The binder covered a largely hydrophobic surface of an XRE family transcriptional regulator from the Terrabacteria group, formed by the target's N-terminus, a central loop and a later helical stretch, with charged residues around the rim. All structures and outcomes here came from computation, and none was measured.

Target: MKDLRKLLGIRIKELRQELNMTQEQLAEIANIDIRTISNAECGATFPSKCLIDIADALKVKLPELFDFEHLKYDDTQKIEYIIEKLPSLTPQEIETVFRVVKAMR

Starting 92-residue minibinder: MFEIEFLSDNIARIDIETDSEEELFEYISAVRRFLRFLGEGEGGTITLPLTDRTIELTIPPVEIVDAEADVTEEDGVVTITIEIEIRPLPPQ

In silico complex, binder last:
């Protein structure tokens, strides 16, 4: 069973990295001890009283911290989902997917 | 177990207890939808479908002021308590 602390930690790290922030920078912006950020990201603790401050520093609303749906799938399962959905896409949607994948090589 | 209770005009409480990974993700998805609804600040009725039941809540326009959560796991059972401080918004 996946631990909620670990799921939240992964999500915080994802959002921080999308902004190209270090843990020190996130801690500074959120006005939170860096140990709190590092312990939260590794799943050692749950940042019980800092959720709003962390969300604000990451430029998201609180529900985005709990967006774990993509974390329950491994790469194989994600590939299977994509393959299953491709035939139902419109030509415009197919073009978008093609361009994104091609840009990633 | 998944329960949402308004303890006052300013405090909402969510209680979760489960030993199932599938239930845990279902309940967390319901929490996310609930929080999104609150954060929109429009008020109204939200429906939260779960596998065995549907929760329907009518909520006035509010804003989220703070959120605090407690998470424990013992003998494979995850227990989560979330308390959300809310503040009524004036009509829009």

The binder's first helix lay across the target's L7, L62, P63, F66 and F68, while its fifth strand paired with the target's backbone at S48. Each design was made from, and compared with, the best so far, called the incumbent. Replacements always refer to the binder.

## Design 1: A69Q

A69, on the fifth strand, touched the target's F46 and hydrogen-bonded through its backbone to the target's S48. Introducing A69Q brought a large decline in predicted binding. No reliable binding mode emerged, perhaps because a long, polar side chain suited this hydrophobic spot poorly.

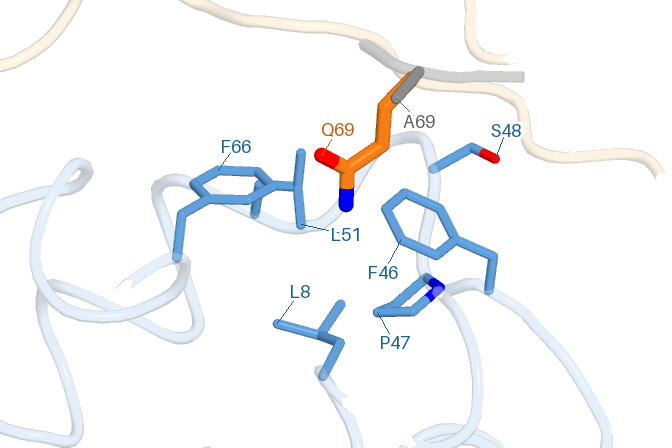
A69Q overlaid on the incumbent's pose near target F46, S48 and L51, with the old side chain gray, the new one orange and target residues blue. Only one of the repeated predictions is pictured each time, with dashes for its possible hydrogen bonds; the description keeps to bonds found in a majority of the models.

## Design 2: V65I

V65, on the same strand, only grazed the target's I52. The predicted binding call for V65I was no change. Isoleucine made equally marginal contact, so its extra carbon apparently added nothing, and valine stayed.

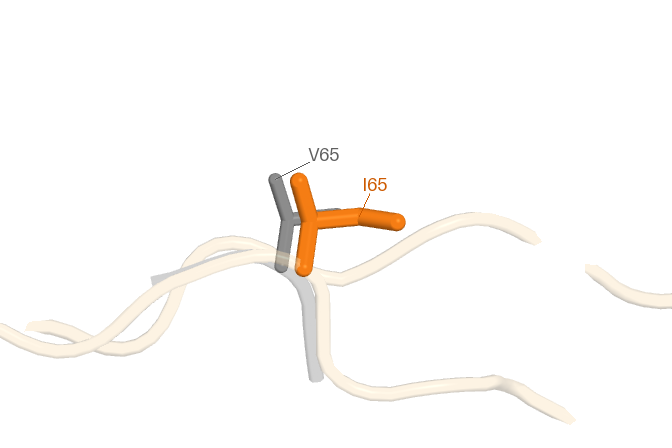
V65I, with no target residue near enough to draw.

## Design 3: A69T

A69T replaced the alanine beside the target's F46 and S48. Its predicted binding outlook was negative. The complex could not be placed with confidence; threonine's hydroxyl may have been costly to bury in nonpolar surroundings.

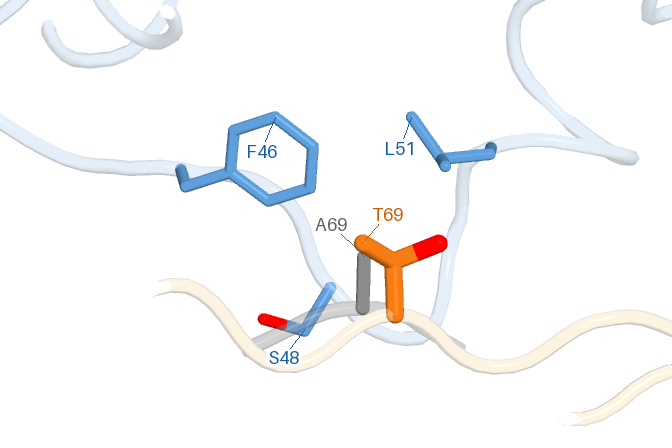
A69T beside target F46, S48 and L51.

## Design 4: D19E, E21F, F25Q, L35Y

D19, in a loop, had no lasting target contact. On the first helix, E21 met the target's M1 and K2, F25 its L7 and K72, and L35 its L62, P63 and F66. Together the replacements greatly weakened predicted affinity, leaving no dependable pose. Losing the ring at 25 or crowding the site at 35 could have contributed, but neither was isolated.

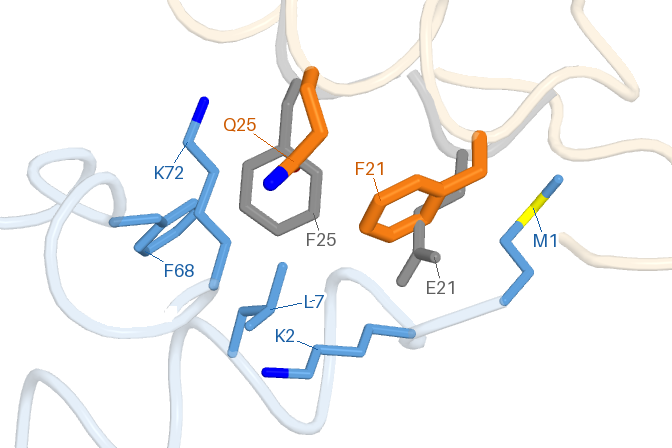
F25Q and E21F overlaid on the incumbent's pose near target M1, K2, L7, F68 and K72.

## Design 5: E21Y

E21 rested against the target's M1 and hydrogen-bonded to the backbone of its K2. For predicted binding, E21Y was beneficial, and this design became the incumbent. Tyrosine lay against the target's M1 and K72 and hydrogen-bonded to the K72 backbone. Binder E22 gained a salt bridge to that lysine, while binder L24 and V78 lost touch with the target's M1. The ring and hydroxyl plausibly tied the two ends of the target surface together.

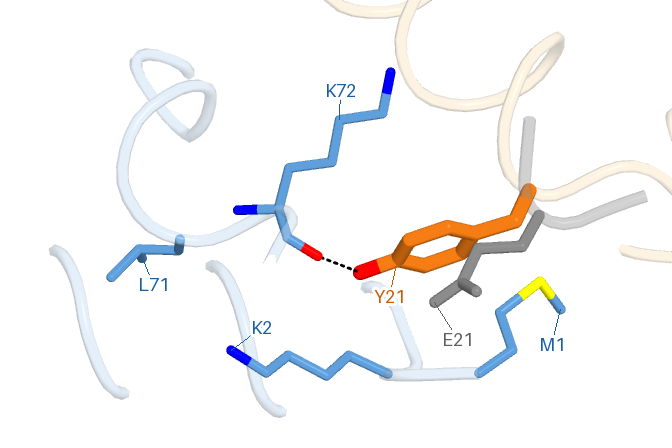
E21Y among target M1, K2, L71 and K72.

## Design 6: S29G

S29, on the first helix, made no persistent target contact. The binder with S29G matched the incumbent in predicted binding. Glycine made no contact either, and serine was retained.

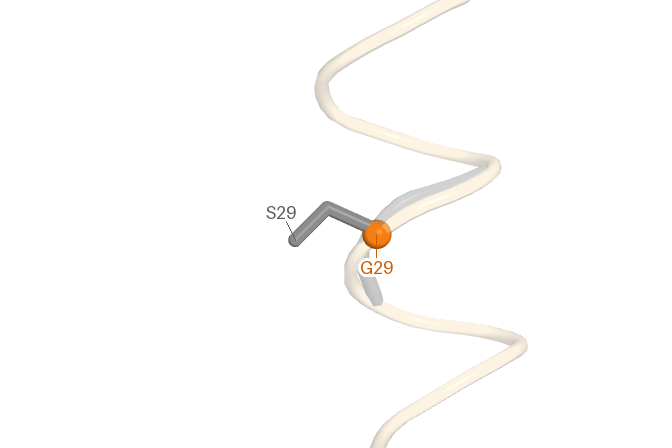
S29G, with no target residue in drawing range.

## Design 7: F25L, I28M, R32W, D70S

F25 touched the target's L7, F68, E69 and K72; I28 its F66 and F68; and R32 its P63, F66 and D67. D70, on the fifth strand, brushed the target's S48. Introducing all four produced a steep decline in predicted binding.

Methionine additionally reached the target's L4 and tryptophan its E69, but leucine lost the target's F68 and E69. Salt bridges from binder E22 to target K72 and binder R36 to target E64 also disappeared. Thinner packing at 25 and lost charge pairing may have outweighed the additions, though no single replacement could be blamed.

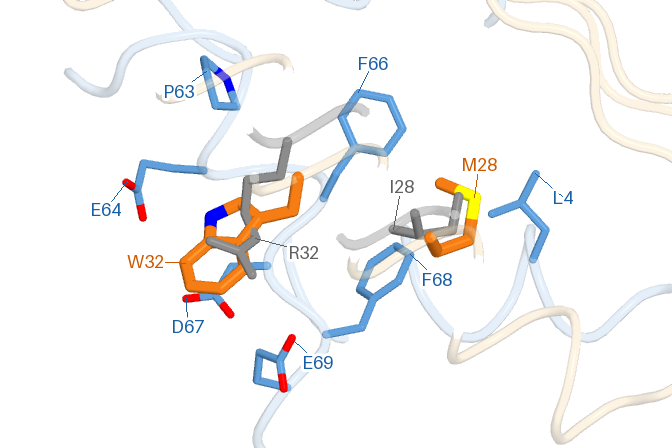
R32W and I28M near target L4, P63, F66, D67, F68 and E69.

## Design 8: F25I, L35I, A69V, E73S

F25 and L35 occupied the target's hydrophobic face, A69 adjoined its F46 and S48, and E73, in a loop, sat near its like-charged D3. The predicted binding call for this set was a heavy loss. With no trustworthy pose, contacts could not explain it, although reshaping both hydrophobic helix residues was a possible cause.

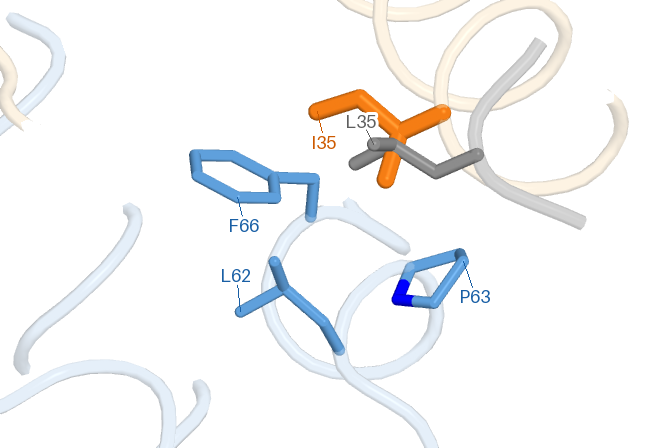
L35I beside target L62, P63 and F66.

## Design 9: I28M, R32K, R53Q, T72P

I28 lay against the target's F66 and F68, and R32 against its P63, F66 and D67. R53, on the fourth strand, and T72, in a loop, had no regular target contact. The predicted binding outlook was positive, and all four replacements entered the incumbent.

Methionine extended to the target's L4, while lysine kept arginine's contacts and formed a salt bridge with the target's D67. Binder F25 gained the target's L71, and binder E73 no longer sat close to the target's D3. Fuller packing and better charge pairing probably helped, but credit belonged to the group; I28M had also appeared in design 7.

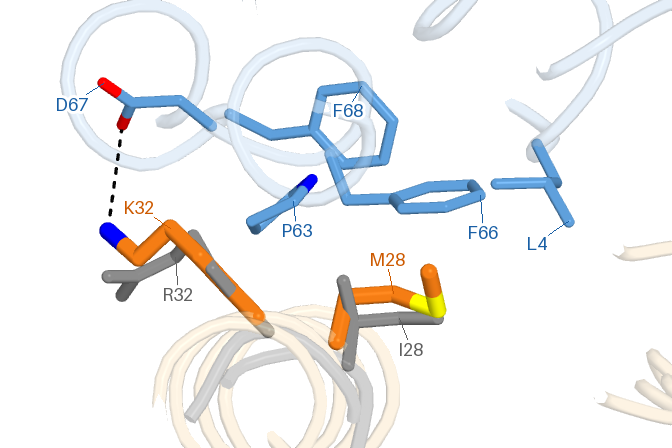
R32K and I28M near target L4, P63, F66, D67 and F68.

## Design 10: E22L

E22, on the first helix, formed a salt bridge with the target's K72 and a hydrogen bond with its Y73. E22L weakened predicted affinity and was dropped. Leucine found no stable partner and the pose changed, suggesting that the charge pair had helped position the helix.

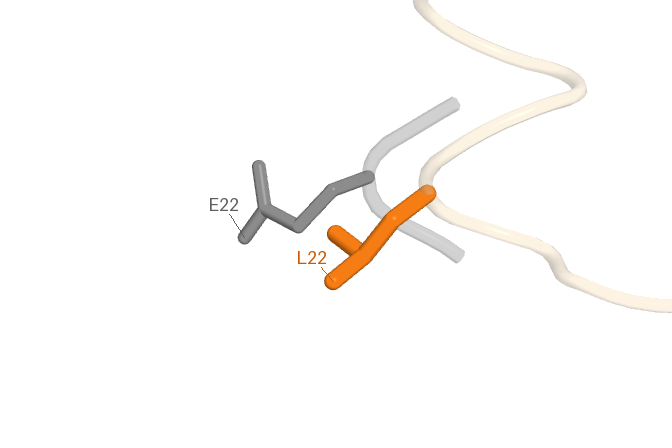
E22L, with the earlier binder overlaid on the new pose and no target residue near enough to draw.

## Design 11: L35F

L35 nestled among the target's L62, P63 and F66. For predicted binding, L35F was strongly detrimental. No credible pose remained, so hydrophobicity alone seemed insufficient here: the rigid ring probably did not fit where leucine had.

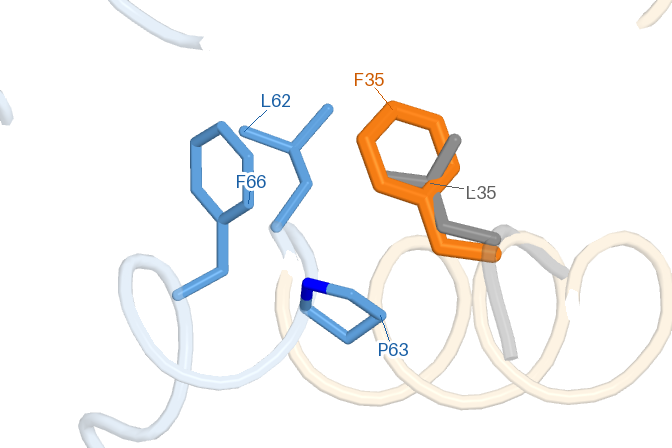
L35F beside target L62, P63 and F66.

## Design 12: E73R

E73 made only glancing contact with the target's R5. The binder with E73R was predicted to bind about as well as the incumbent, which stood. Arginine lay against the target's R5 and hydrogen-bonded to its A44 backbone, but the neighboring positive charges may have offset those additions.

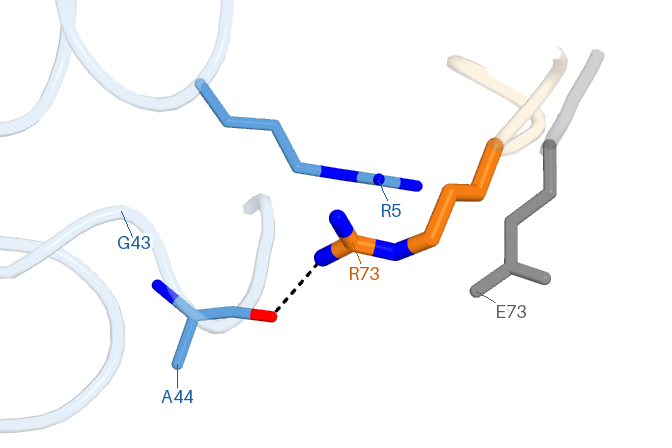
E73R near target R5, G43 and A44.

## Design 13: V78E

V78, on the sixth strand, had no consistent target contact in the incumbent. Introducing V78E improved predicted binding, and it was carried forward. Glutamate hydrogen-bonded to the backbone of the target's L4, and binder L24 gained contact with the target's D3. L4 began a helix, where exposed backbone amides welcome a carboxylate, which may have outweighed repulsion from the nearby D3.

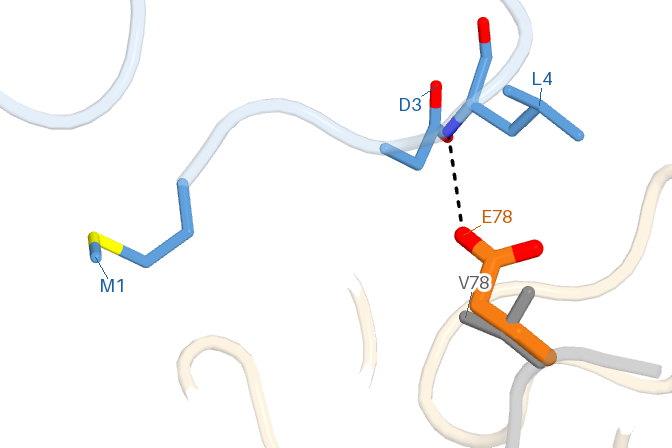
V78E near target M1, D3 and L4.

## Design 14: S29G

S29 still lacked a lasting target partner in the updated incumbent. The predicted binding call for S29G was again no change. Glycine likewise stayed clear of the target, and was not adopted.

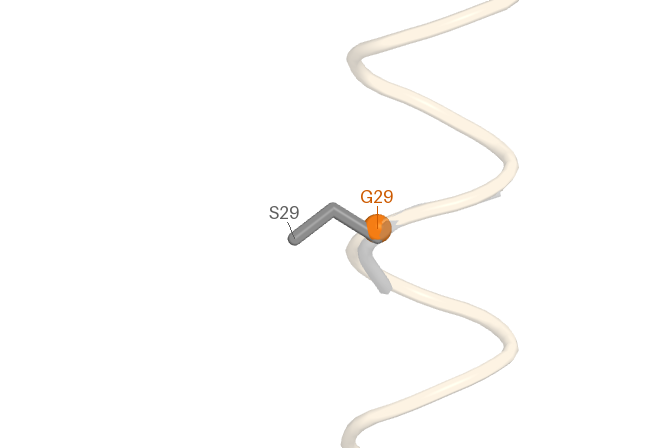
S29G, with no target residue close enough to show.

## Design 15: E22Y, F25E, A67L, E78R

E22 paired with the target's K72, and F25 touched its L7, F68, L71 and K72. A67, on the fifth strand, met the target's L62, while E78 bonded to its L4 backbone. The predicted binding outlook for the combination was strongly negative.

Glutamate at 25 formed a salt bridge with the target's K72 but gave up the hydrophobic contacts. Tyrosine had no steady partner, leucine still met the target's L62, and arginine merely skimmed its D3. Binder A69 also lost its backbone pairing with the target's S48. The damage was probably shared among these losses.

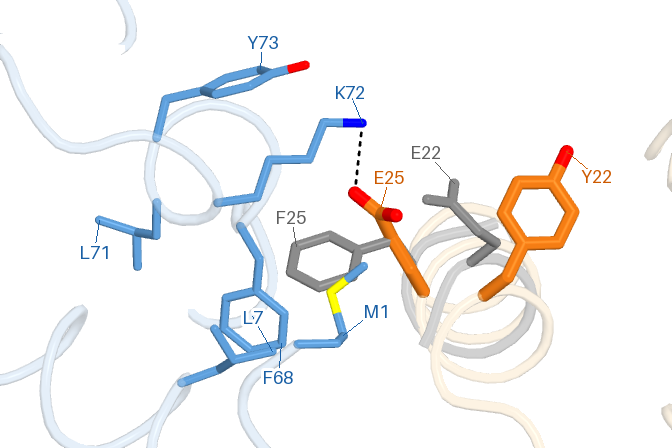
F25E and E22Y near target L7, F68, L71, K72 and Y73.

## Design 16: Y21E, F25R, E68S, A69I

Y21 spanned the target's M1, K2 and K72, and F25 lay against its L7, F68, L71 and K72. E68 touched the target's K49, and A69 its F46 and S48. These replacements sharply weakened predicted affinity.

Glutamate kept only the target's K2, arginine traded packing against the target's F68 and L71 for a bond to the F68 backbone, and serine scarcely reached the target. Isoleucine added the target's L51 and F66 but lost the backbone-to-backbone bond with its S48. Removing both aromatic rings was a likely contributor, given that design 5 had favored tyrosine over glutamate at 21.

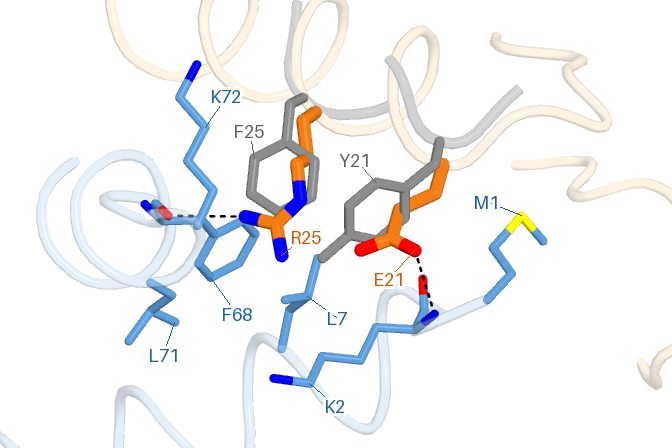
F25R and Y21E near target M1, K2, L7, F68, L71 and K72.

## Design 17: A67Q

A67 sat against the target's L62. For predicted binding, A67Q was severely detrimental. No convincing pose was found, possibly because a polar amide was pushed into a hydrophobic site.

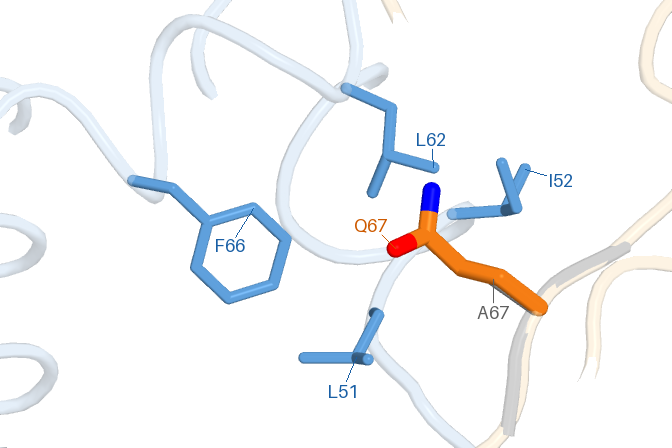
A67Q overlaid on the incumbent's pose near target L51, I52, L62 and F66.

## Design 18: A69V

A69 touched the target's F46 and held the backbone bonds to its S48. The binder with A69V matched the incumbent in predicted binding, so alanine stayed. Valine preserved those bonds and added the target's L51. Its similarity in shape to threonine suggested that polarity had been the problem in design 3, although that design had a different parent.

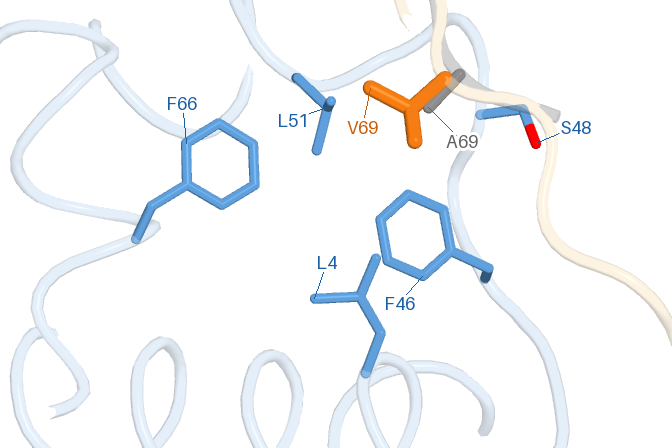
A69V among target L4, F46, S48, L51 and F66.

## The overall best and what the target favored

Design 13 was the overall best, carrying E21Y, I28M, R32K, R53Q, T72P and V78E. Its modelled interface was confident, and its predicted binding far better than the start's.

Final sequence: MFEIEFLSDNIARIDIETDSYEELFEYMSAVKRFLRFLGEGEGGTITLPLTDQTIELTIPPVEIVDAEADVPEEDGVETITIEIEIRPLPPQ

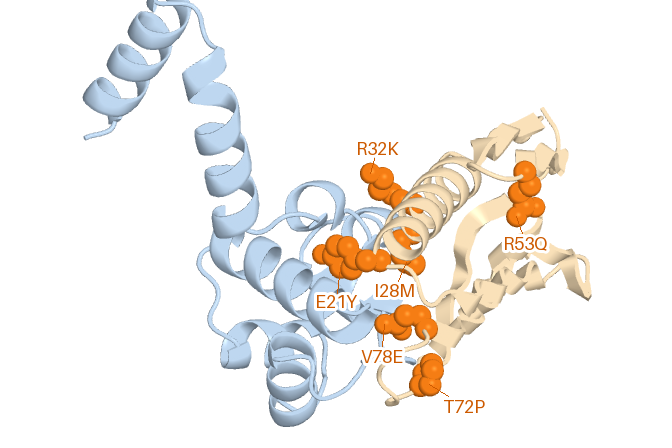
The final complex, with the target pale blue, the binder pale orange and side chains that differ from the start as orange spheres.

The predictions favored a hydrophobic helix face: F25 against the target's L7, F68 and L71, M28 reaching its L4, F66 and F68, and leucine rather than an aromatic at 35. Every design replacing F25 fared much worse, though always with other replacements. On the strand, they favored small nonpolar residues, alanine at 67 and alanine or valine at 69, with backbone pairing to the target's S48 intact.

Around the rim, they favored tyrosine at 21 and glutamate at 22 engaging the target's K72, and glutamate at 78 meeting its L4 backbone. Binder K32 and R36 complemented the target's D67 and E64, though neither was tested alone. The replacements tried alone at 29, 65 and 73 offered nothing. The predictions argued most clearly against polar side chains at 67 or 69, a ring at 35, and losing the acid at 22.